Biochemist: This site on a clostridial ParB/Sulfiredoxin domain-containing protein mixes acidic, basic and aromatic side chains. How can a nanobody cover the greasy parts while satisfying charges that lose their water?

The target: MELSGLKLSDIHPSQFYISLEKLRQVEKWFRPDDLSHFEPVPVKRLNGRIIFTDGHTRAFAAYRKGLAKIPLVWDEDELDWEAYQLCADACSSRGIHTISDLQDRVVDADVYQHLWNDWCDTLHEILALRRSRPSLYSDYNNNGDES

The starting binder: DVQLVESGGGLVQAGGSLRVSCAASGRRFGINVMGWFRQAPGKEREFVAAIRRSRGTEYYADSVKGRFTISRDSAKNTVYLQMNSLKPEDTAVYYCAAGNPDNPGEYFSAEGYDYWGQGTQVTVSS

Predicted starting complex, target first:
């Protein structure tokens, strides 16, 4: 598993919107022929996919300028990988499998806040509720009356 | 939701040191940069320092390089700003910020950050 062989098209998004305002800021600094200011984008292998864990906007900017590859780094942090898996699955369910699939997902700040950040906050709340409620349904299904 | 709570502000003599902290709670996924901005009376909010989680890459405003150090404790979800060799010009409300800025120019801009603390006052007397 080697970063040097990975193209943008090999990496699955974990974010299904791009903020237009953030993209404009990236485009002020991004130079496709000089990547010295391009911080490597972290990626993680997660359940048979390599996903972006950060850097969707600059990866998308690089894609728009025709780059097939960008500087990458393996994400070595201990993060909420279940949440990232669900985010990647949410991308897939929306037809988003590579960074190029975000072309129709560049939105203004208000839409980005509502459709991405608030969605993420809701996912967090759902996960917190699920994790605070041990499974009770198996006891009802068992009818564990042996006598 | 993401909540950011600053602490550690106070009054300090010029040449002194102070450490401010920012504890984050709530959602942690999809947030890859934490940083510090400051706002002096009558001035616009300005970037101080930021740290990106995956490689610990640190960014500093030119005015604080060599004097301030940003660090993080991922287990506590907390970011620190160690401020040494303080000057009266460093007097400001210091705000913690979190979000997903994607390059050096974006780190310096408040627009790169989606969540903000209420601020902690740092006062440097001459």
């Amino acid at each position: 598993m080697e970063l040097s062989g990975l193209k943008l098209s090999d990496i699955h998004p974990s974010q299904f919107y791009i903020s237009l305002e953030k993209l404009r800021q990236v485009e002020k600094w991004f130079r496709p022929d000089d990547l010295s200011h391009f911080e490597p984008v972290p990626v993680k292998r997660l359940n048979g996919r390599i996903i972006f864990t950060d850097g969707h906007t600059r990866a998308f900017a690089a894609y728009r300028k025709g780059l097939a590859k960008i500087p990458l780094v393996w994400d070595e942090d201990e993060l909420d990988w279940e949440a990232y898996q669900l985010c990647a699955d949410a991308c897939s369910s929306r037809g988003i499998h590579t960074i190029s699939d975000l072309q129709d997902r560049v939105v203004d700040a208000d839409v980005y806040q509502h459709l991405w950040n608030d969605w993420c906050d809701t996912l967090h709340e759902i996960l917190a509720l699920r994790r605070s409620r041990p499974s009770l349904y198996s006891d009802y299904n068992n009818n564990g009356d042996e006598s | 939701d993401v909540q950011l709570v600053e602490s550690g502000g106070g009054l300090v003599q010029a040449g002194g040191s102070l450490r401010v902290s920012c504890a984050a709670s709530g959602r942690r996924f999809g947030i890859n940069v934490m940083g510090w901005f400051r706002q002096a009376p009558g001035k616009e909010r300005e970037f101080v320092a930021a740290i990106r989680r995956s490689r610990g890459t640190e960014y500093y405003a030119d005015s604080v390089k060599g004097r301030f150090t940003i660090s993080r404790d991922s287990a506590k979800n907390t970011v620190y700003l160690q401020m040494n060799s303080l000057k009266p010009e460093d007097t400001a409300v210091y705000y913690c910020a979190a979000g997903n800025p994607d390059n050096p120019g974006e780190y310096f801009s408040a627009e790169g950050y989606d969540y903000w603390g209420q601020g902690t006052q740092v006062t440097v007397s001459s």

Structural biologist: Every structure and binding effect we discuss is inferred by computation, not observed. Numbering is sequential along each chain rather than by antibody convention. Replaced residues are the binder's, and their contact partners are the target's. Each trial modifies, and is compared with, the reference, our best design so far.

Biochemist: Arg27 touches Cys120 and His124 and salt-bridges Asp121, Gly30's backbone hydrogen-bonds to Tyr84, and Ser109 has no lasting contact. What happens with valines in place of Arg27 and Gly30, and histidine in place of Ser109?

Structural biologist: Binding probably deteriorates sharply. Val27's backbone bonds to His124, Val30 meets Tyr84, and binder Arg28 takes over the salt bridge. No single replacement can be blamed.

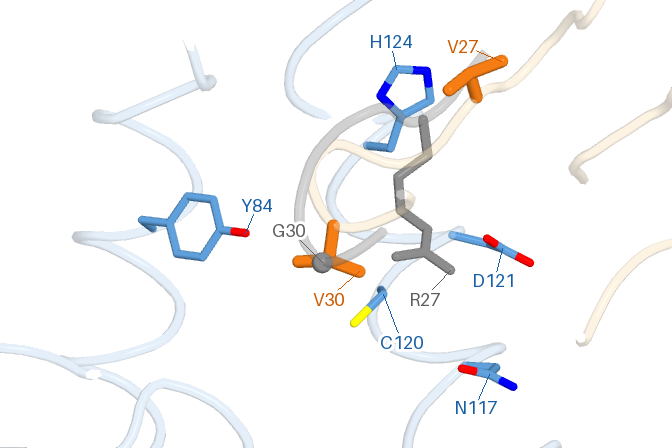
Valines replacing Arg27 and Gly30 near target Tyr84 and Asp121, with old side chains gray, new ones orange and target residues blue. In every panel, a dashed line is a polar contact in that particular model; the text goes by what most predictions agree on, which may be fewer bonds.

Biochemist: Asn103 rests against Val26. Does arginine in its place reduce affinity?

Structural biologist: Yes, it reduces predicted affinity. Arginine lies against Trp29, and its bulk or charge may suit this spot poorly.

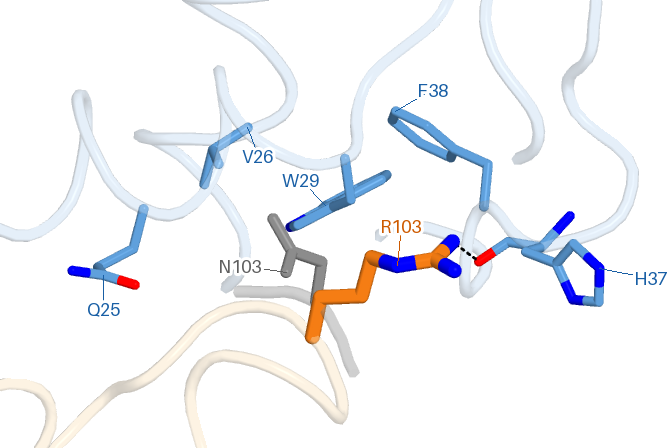
Arginine replacing Asn103, near target Val26 and Trp29.

Biochemist: Tyr115 hydrogen-bonds to Asp121. Which way does affinity move with serine in its place?

Structural biologist: Downward, by prediction. Serine makes no lasting contact, presumably being too short to reach the carboxylate.

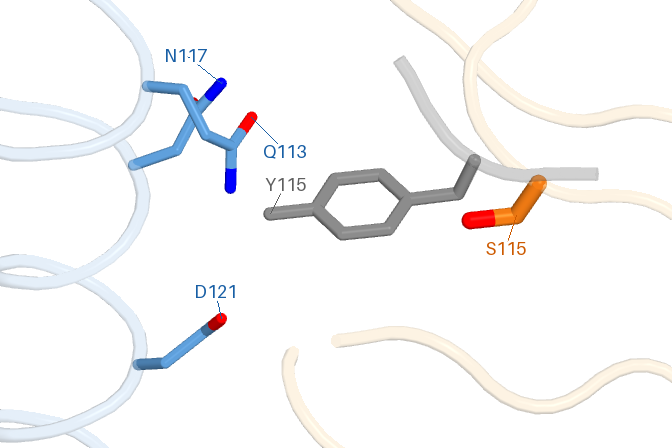
Serine replacing Tyr115, near target Asn117 and Asp121.

Biochemist: Arg27 pairs with Asp121, Pro101 lacks a regular partner, and Asn103 touches Val26. How's binding affected by valine, aspartate and threonine in place of Arg27, Asn103 and Pro101, respectively?

Structural biologist: It isn't, really, in the predictions, so the reference stays. Val27 and Thr101 only graze the target, while Asp103 meets Arg58. Binder Arg28 again pairs with Asp121, perhaps compensating for Arg27.

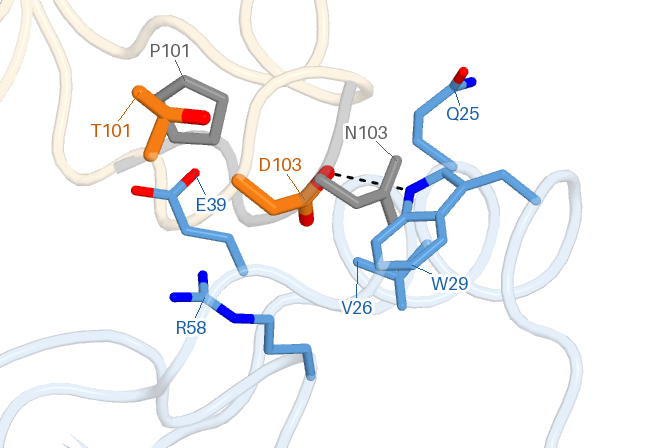
Aspartate replacing Asn103 and threonine replacing Pro101, near target Val26 and Arg58.

Biochemist: Gly30 bonds to Tyr84, Asp102 engages Gly55, Thr57 and Arg58, Pro104 has no stable contact, and Gly105 brushes Trp29. How do phenylalanine, glutamate, valine and proline in their respective places alter the interaction?

Structural biologist: The modelled interaction is enhanced, and all four enter the reference. Phe30 keeps the backbone bond and nestles among Ser14, Tyr84, Cys87 and Trp116. Glu102 retains Thr57 and Arg58 and reaches Val26, Pro105 leans on Trp29, and Val104 stays unengaged. Burying more nonpolar surface plausibly helps, though the credit cannot be divided.

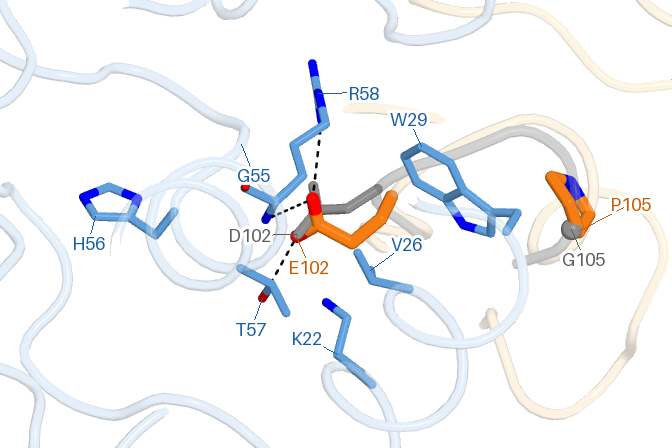
Glutamate replacing Asp102 and proline replacing Gly105, near target Trp29, Thr57 and Arg58.

Biochemist: Asn100 now hydrogen-bonds to Asp54 and, through its backbone, to Lys22. Explain what arginine in its place does.

Structural biologist: It greatly impairs predicted binding, despite a salt bridge to Asp54 and hydrogen bonds to Gln15 and Thr53's backbone. Those contacts don't explain the drop.

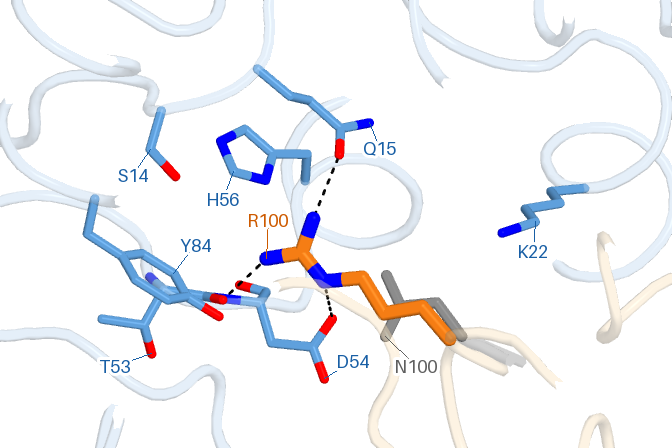
Arginine replacing Asn100, near target Gln15, Lys22 and Asp54.

Biochemist: Starting from those same Asp54 and Lys22 bonds, what happens with lysine in place of Asn100?

Structural biologist: Binding probably deteriorates steeply. Lysine also engages Gln15 and Asp54, but loses Lys22. Fitting either long cation here may cost more in crowding and dehydration than a salt bridge repays.

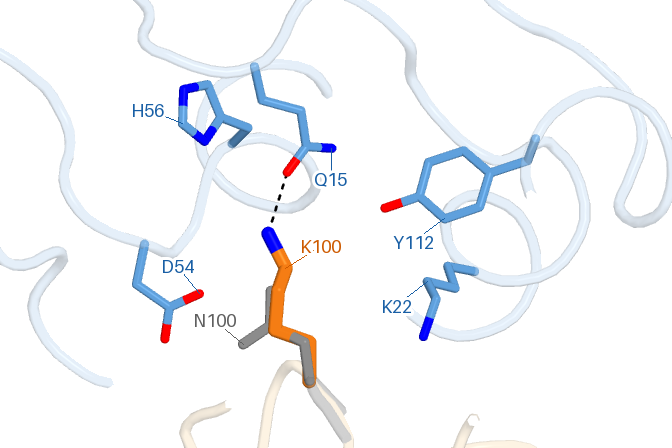
Lysine replacing Asn100, near target Gln15 and Asp54.

Biochemist: Phe29 sits among Ala83, Tyr84, Cys87, Cys120, Leu123 and His124. Does tyrosine in its place reduce affinity?

Structural biologist: Yes, computed affinity falls. Tyrosine bonds to His124's backbone and reaches Asp80 but leaves both cysteines. Its hydroxyl may displace the ring from a largely nonpolar seat.

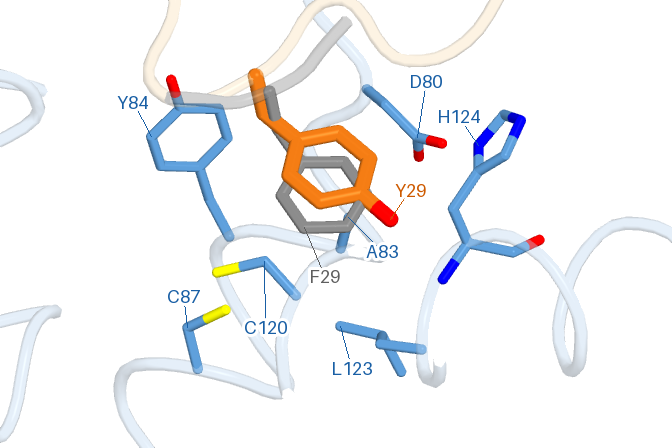
Tyrosine replacing Phe29, near target Cys87, Cys120 and His124.

Biochemist: Asn103 now touches Trp29 and bonds to His37's backbone. Which direction does affinity move with glycine in its place?

Structural biologist: Upward, as modelled, so glycine joins the reference. It only skims Trp29, while binder Glu106 gains contact with that ring. Removing the side chain may let the loop settle more comfortably.

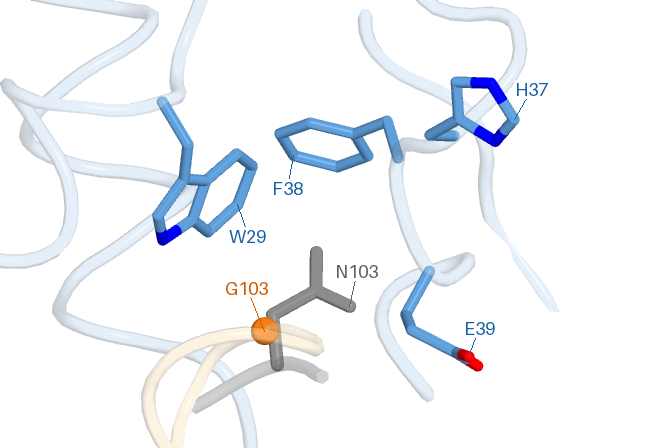
Glycine replacing Asn103, near target Trp29 and His37.

Biochemist: Phe29 occupies its seat by Cys120, Arg55 touches Val73, and Gly103 skims Trp29. How's binding affected by tyrosine, threonine and glutamine in their respective places?

Structural biologist: Negatively, by prediction. Tyr29 again leaves Cys120, Thr55 loses contact, and Gln103 presses on Trp29. Earlier trials cast suspicion on both the tyrosine and the loss of glycine.

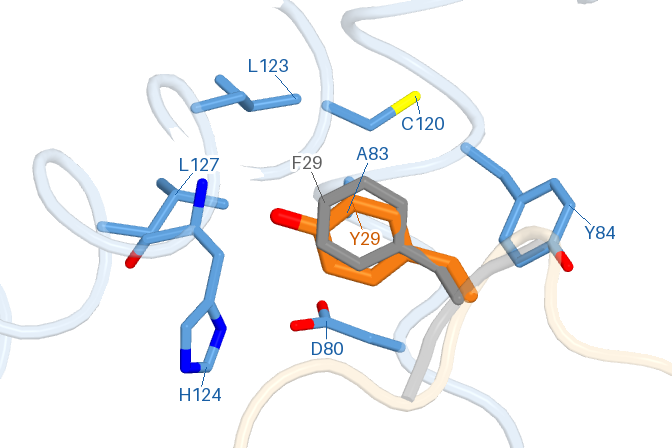
Tyrosine replacing Phe29, near target Asp80, Cys120 and His124.

Biochemist: Ser54 touches Pro42, Glu106 contacts Gln25, Val26 and Trp29, and Tyr113 has no consistent partner. How do valine, aspartate and tryptophan in their respective places alter the interaction?

Structural biologist: The computed interaction is enhanced, and the reference takes all three. Val54 offers Pro42 a greasier neighbor, Asp106 keeps the packing and hydrogen bond with Trp29, and Trp113 remains unengaged. Closer local fit might explain it, but no replacement is isolated.

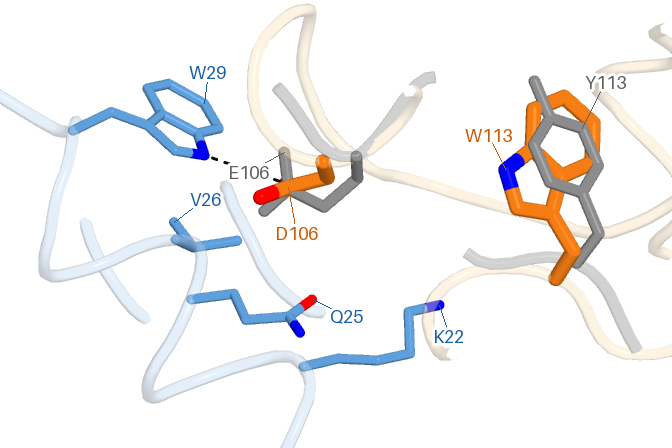
Aspartate replacing Glu106 and tryptophan replacing Tyr113, with target Lys22 and Trp29.

Biochemist: Arg55 now salt-bridges Glu39 and touches Pro40. Explain what phenylalanine in its place does.

Structural biologist: It leaves predicted binding about unchanged, and the reference stands. The ring rests on Val73, perhaps trading an ion pair for comparably useful nonpolar contact.

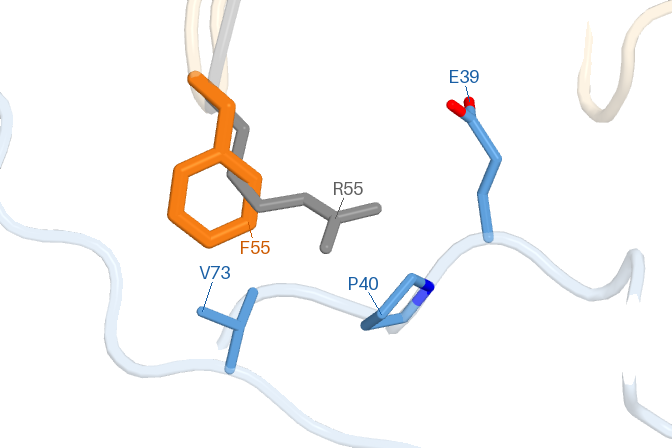
Phenylalanine replacing Arg55, near target Glu39, Pro40 and Val73.

Biochemist: Phe30 contacts Ser14, Tyr84, Cys87 and Trp116, Arg53 pairs with Asp75 and Asp77 and touches Leu79, and Arg55 pairs with Glu39. What happens with leucine, lysine and glutamine in their respective places?

Structural biologist: Binding probably deteriorates greatly. Leu30 loses Ser14, Lys53 keeps only Leu79, and Gln55 shifts to Val73. Since Arg55 seems replaceable, the missing ring and Arg53's lost salt bridges are likelier causes.

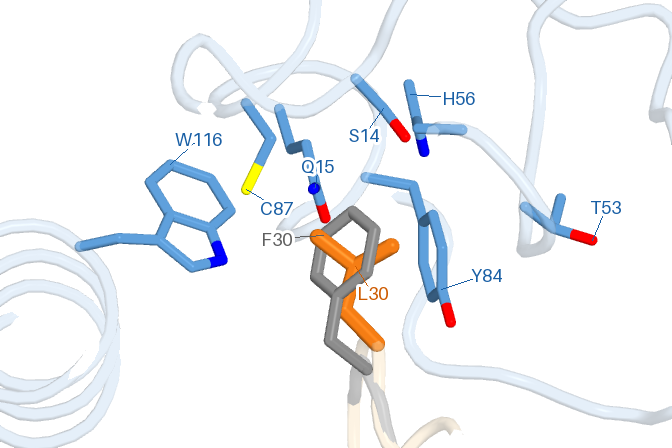
Leucine replacing Phe30, near target Ser14, Tyr84 and Trp116.

Biochemist: Phe30 and Arg55 have those same partners, Glu102 bridges Lys22 and Arg58, and Tyr115 now only grazes Asn117 and Asp121. Do lysine, glutamine, phenylalanine and glycine in their respective places reduce affinity?

Structural biologist: Yes, expected affinity drops sharply. Lys30 bonds to Ser14, Gln55 touches Pro40 and Val73, Phe102 meets only Gln25, and Gly115 lacks lasting contact. Putting charge among aromatics and removing Glu102's salt bridges could both contribute.

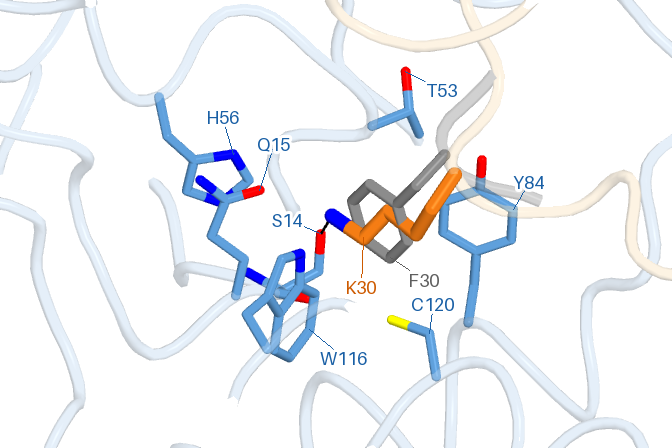
Lysine replacing Phe30, near target Ser14, Tyr84 and Trp116.

Biochemist: Arg27 still lies against Cys120 and His124 and pairs with Asp121. Which way does affinity move with tyrosine in its place?

Structural biologist: Downward, as computed. Tyrosine keeps only His124, and binder Phe30 loses its bond to Tyr84. Unlike in the valine trials, binder Arg28 doesn't take over the salt bridge, which may matter.

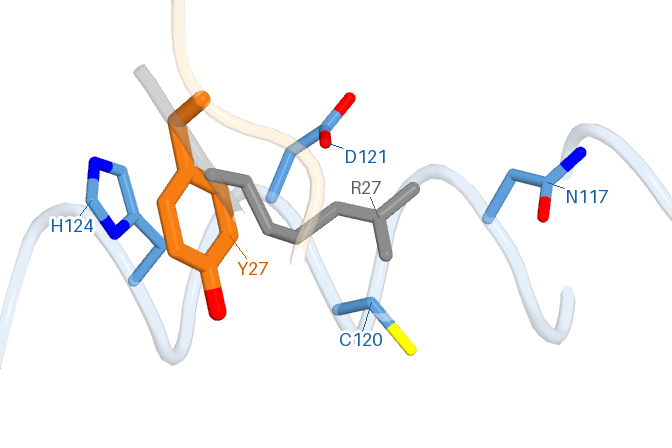
Tyrosine replacing Arg27, near target Asp121 and His124.

Biochemist: The binder's Thr57 just brushes Glu39. How's binding affected by lysine in its place?

Structural biologist: Hardly at all, by prediction, so threonine stays. Lysine finds no lasting partner, suggesting that a nearby acid doesn't guarantee pairing.

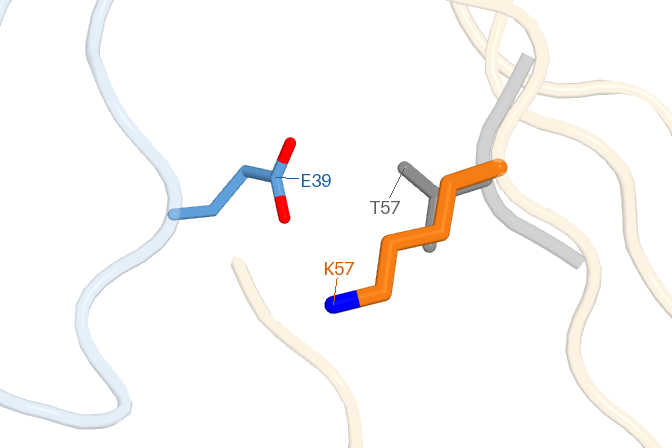
Lysine replacing binder Thr57, near target Glu39.

Biochemist: Which design is best overall?

Structural biologist: The current reference, predicted to bind far better than the start. It carries forward Phe30, Val54, Glu102, Gly103, Val104, Pro105, Asp106 and Trp113.

Its sequence: DVQLVESGGGLVQAGGSLRVSCAASGRRFFINVMGWFRQAPGKEREFVAAIRRVRGTEYYADSVKGRFTISRDSAKNTVYLQMNSLKPEDTAVYYCAAGNPEGVPDYFSAEGWDYWGQGTQVTVSS

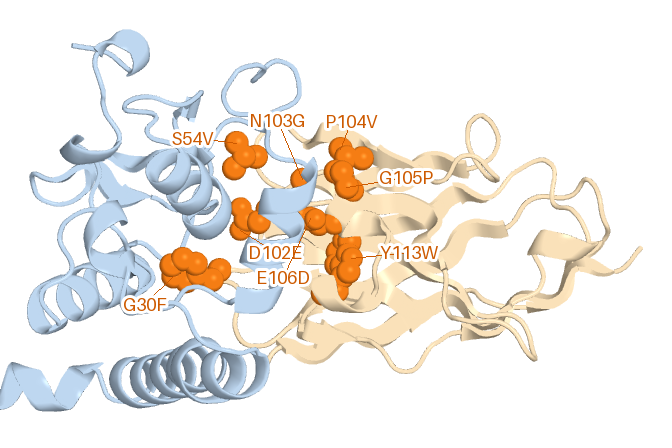
The whole final complex, with the target pale blue, the binder pale orange and side chains that differ from the start as orange spheres.

Biochemist: So what does this target want from a binder?

Structural biologist: The predictions favor phenylalanines at binder positions 29 and 30, covering the surface around target Tyr84, Trp116 and Leu123. They favor matched charges around those rings: binder Arg27 with Asp121, Arg53 with Asp75 and Asp77, and Glu102 with Lys22 and Arg58. Beside target Trp29, they prefer glycine at 103, accompanied by Pro105 and Asp106. Support for positions 30, 53, 102, 105 and 106 comes only from combined replacements, while binder positions 55 and 57 appear tolerant. They argue against long cations at 100, arginine at 103, tyrosine at 27 or 29, and shortening Tyr115 to serine.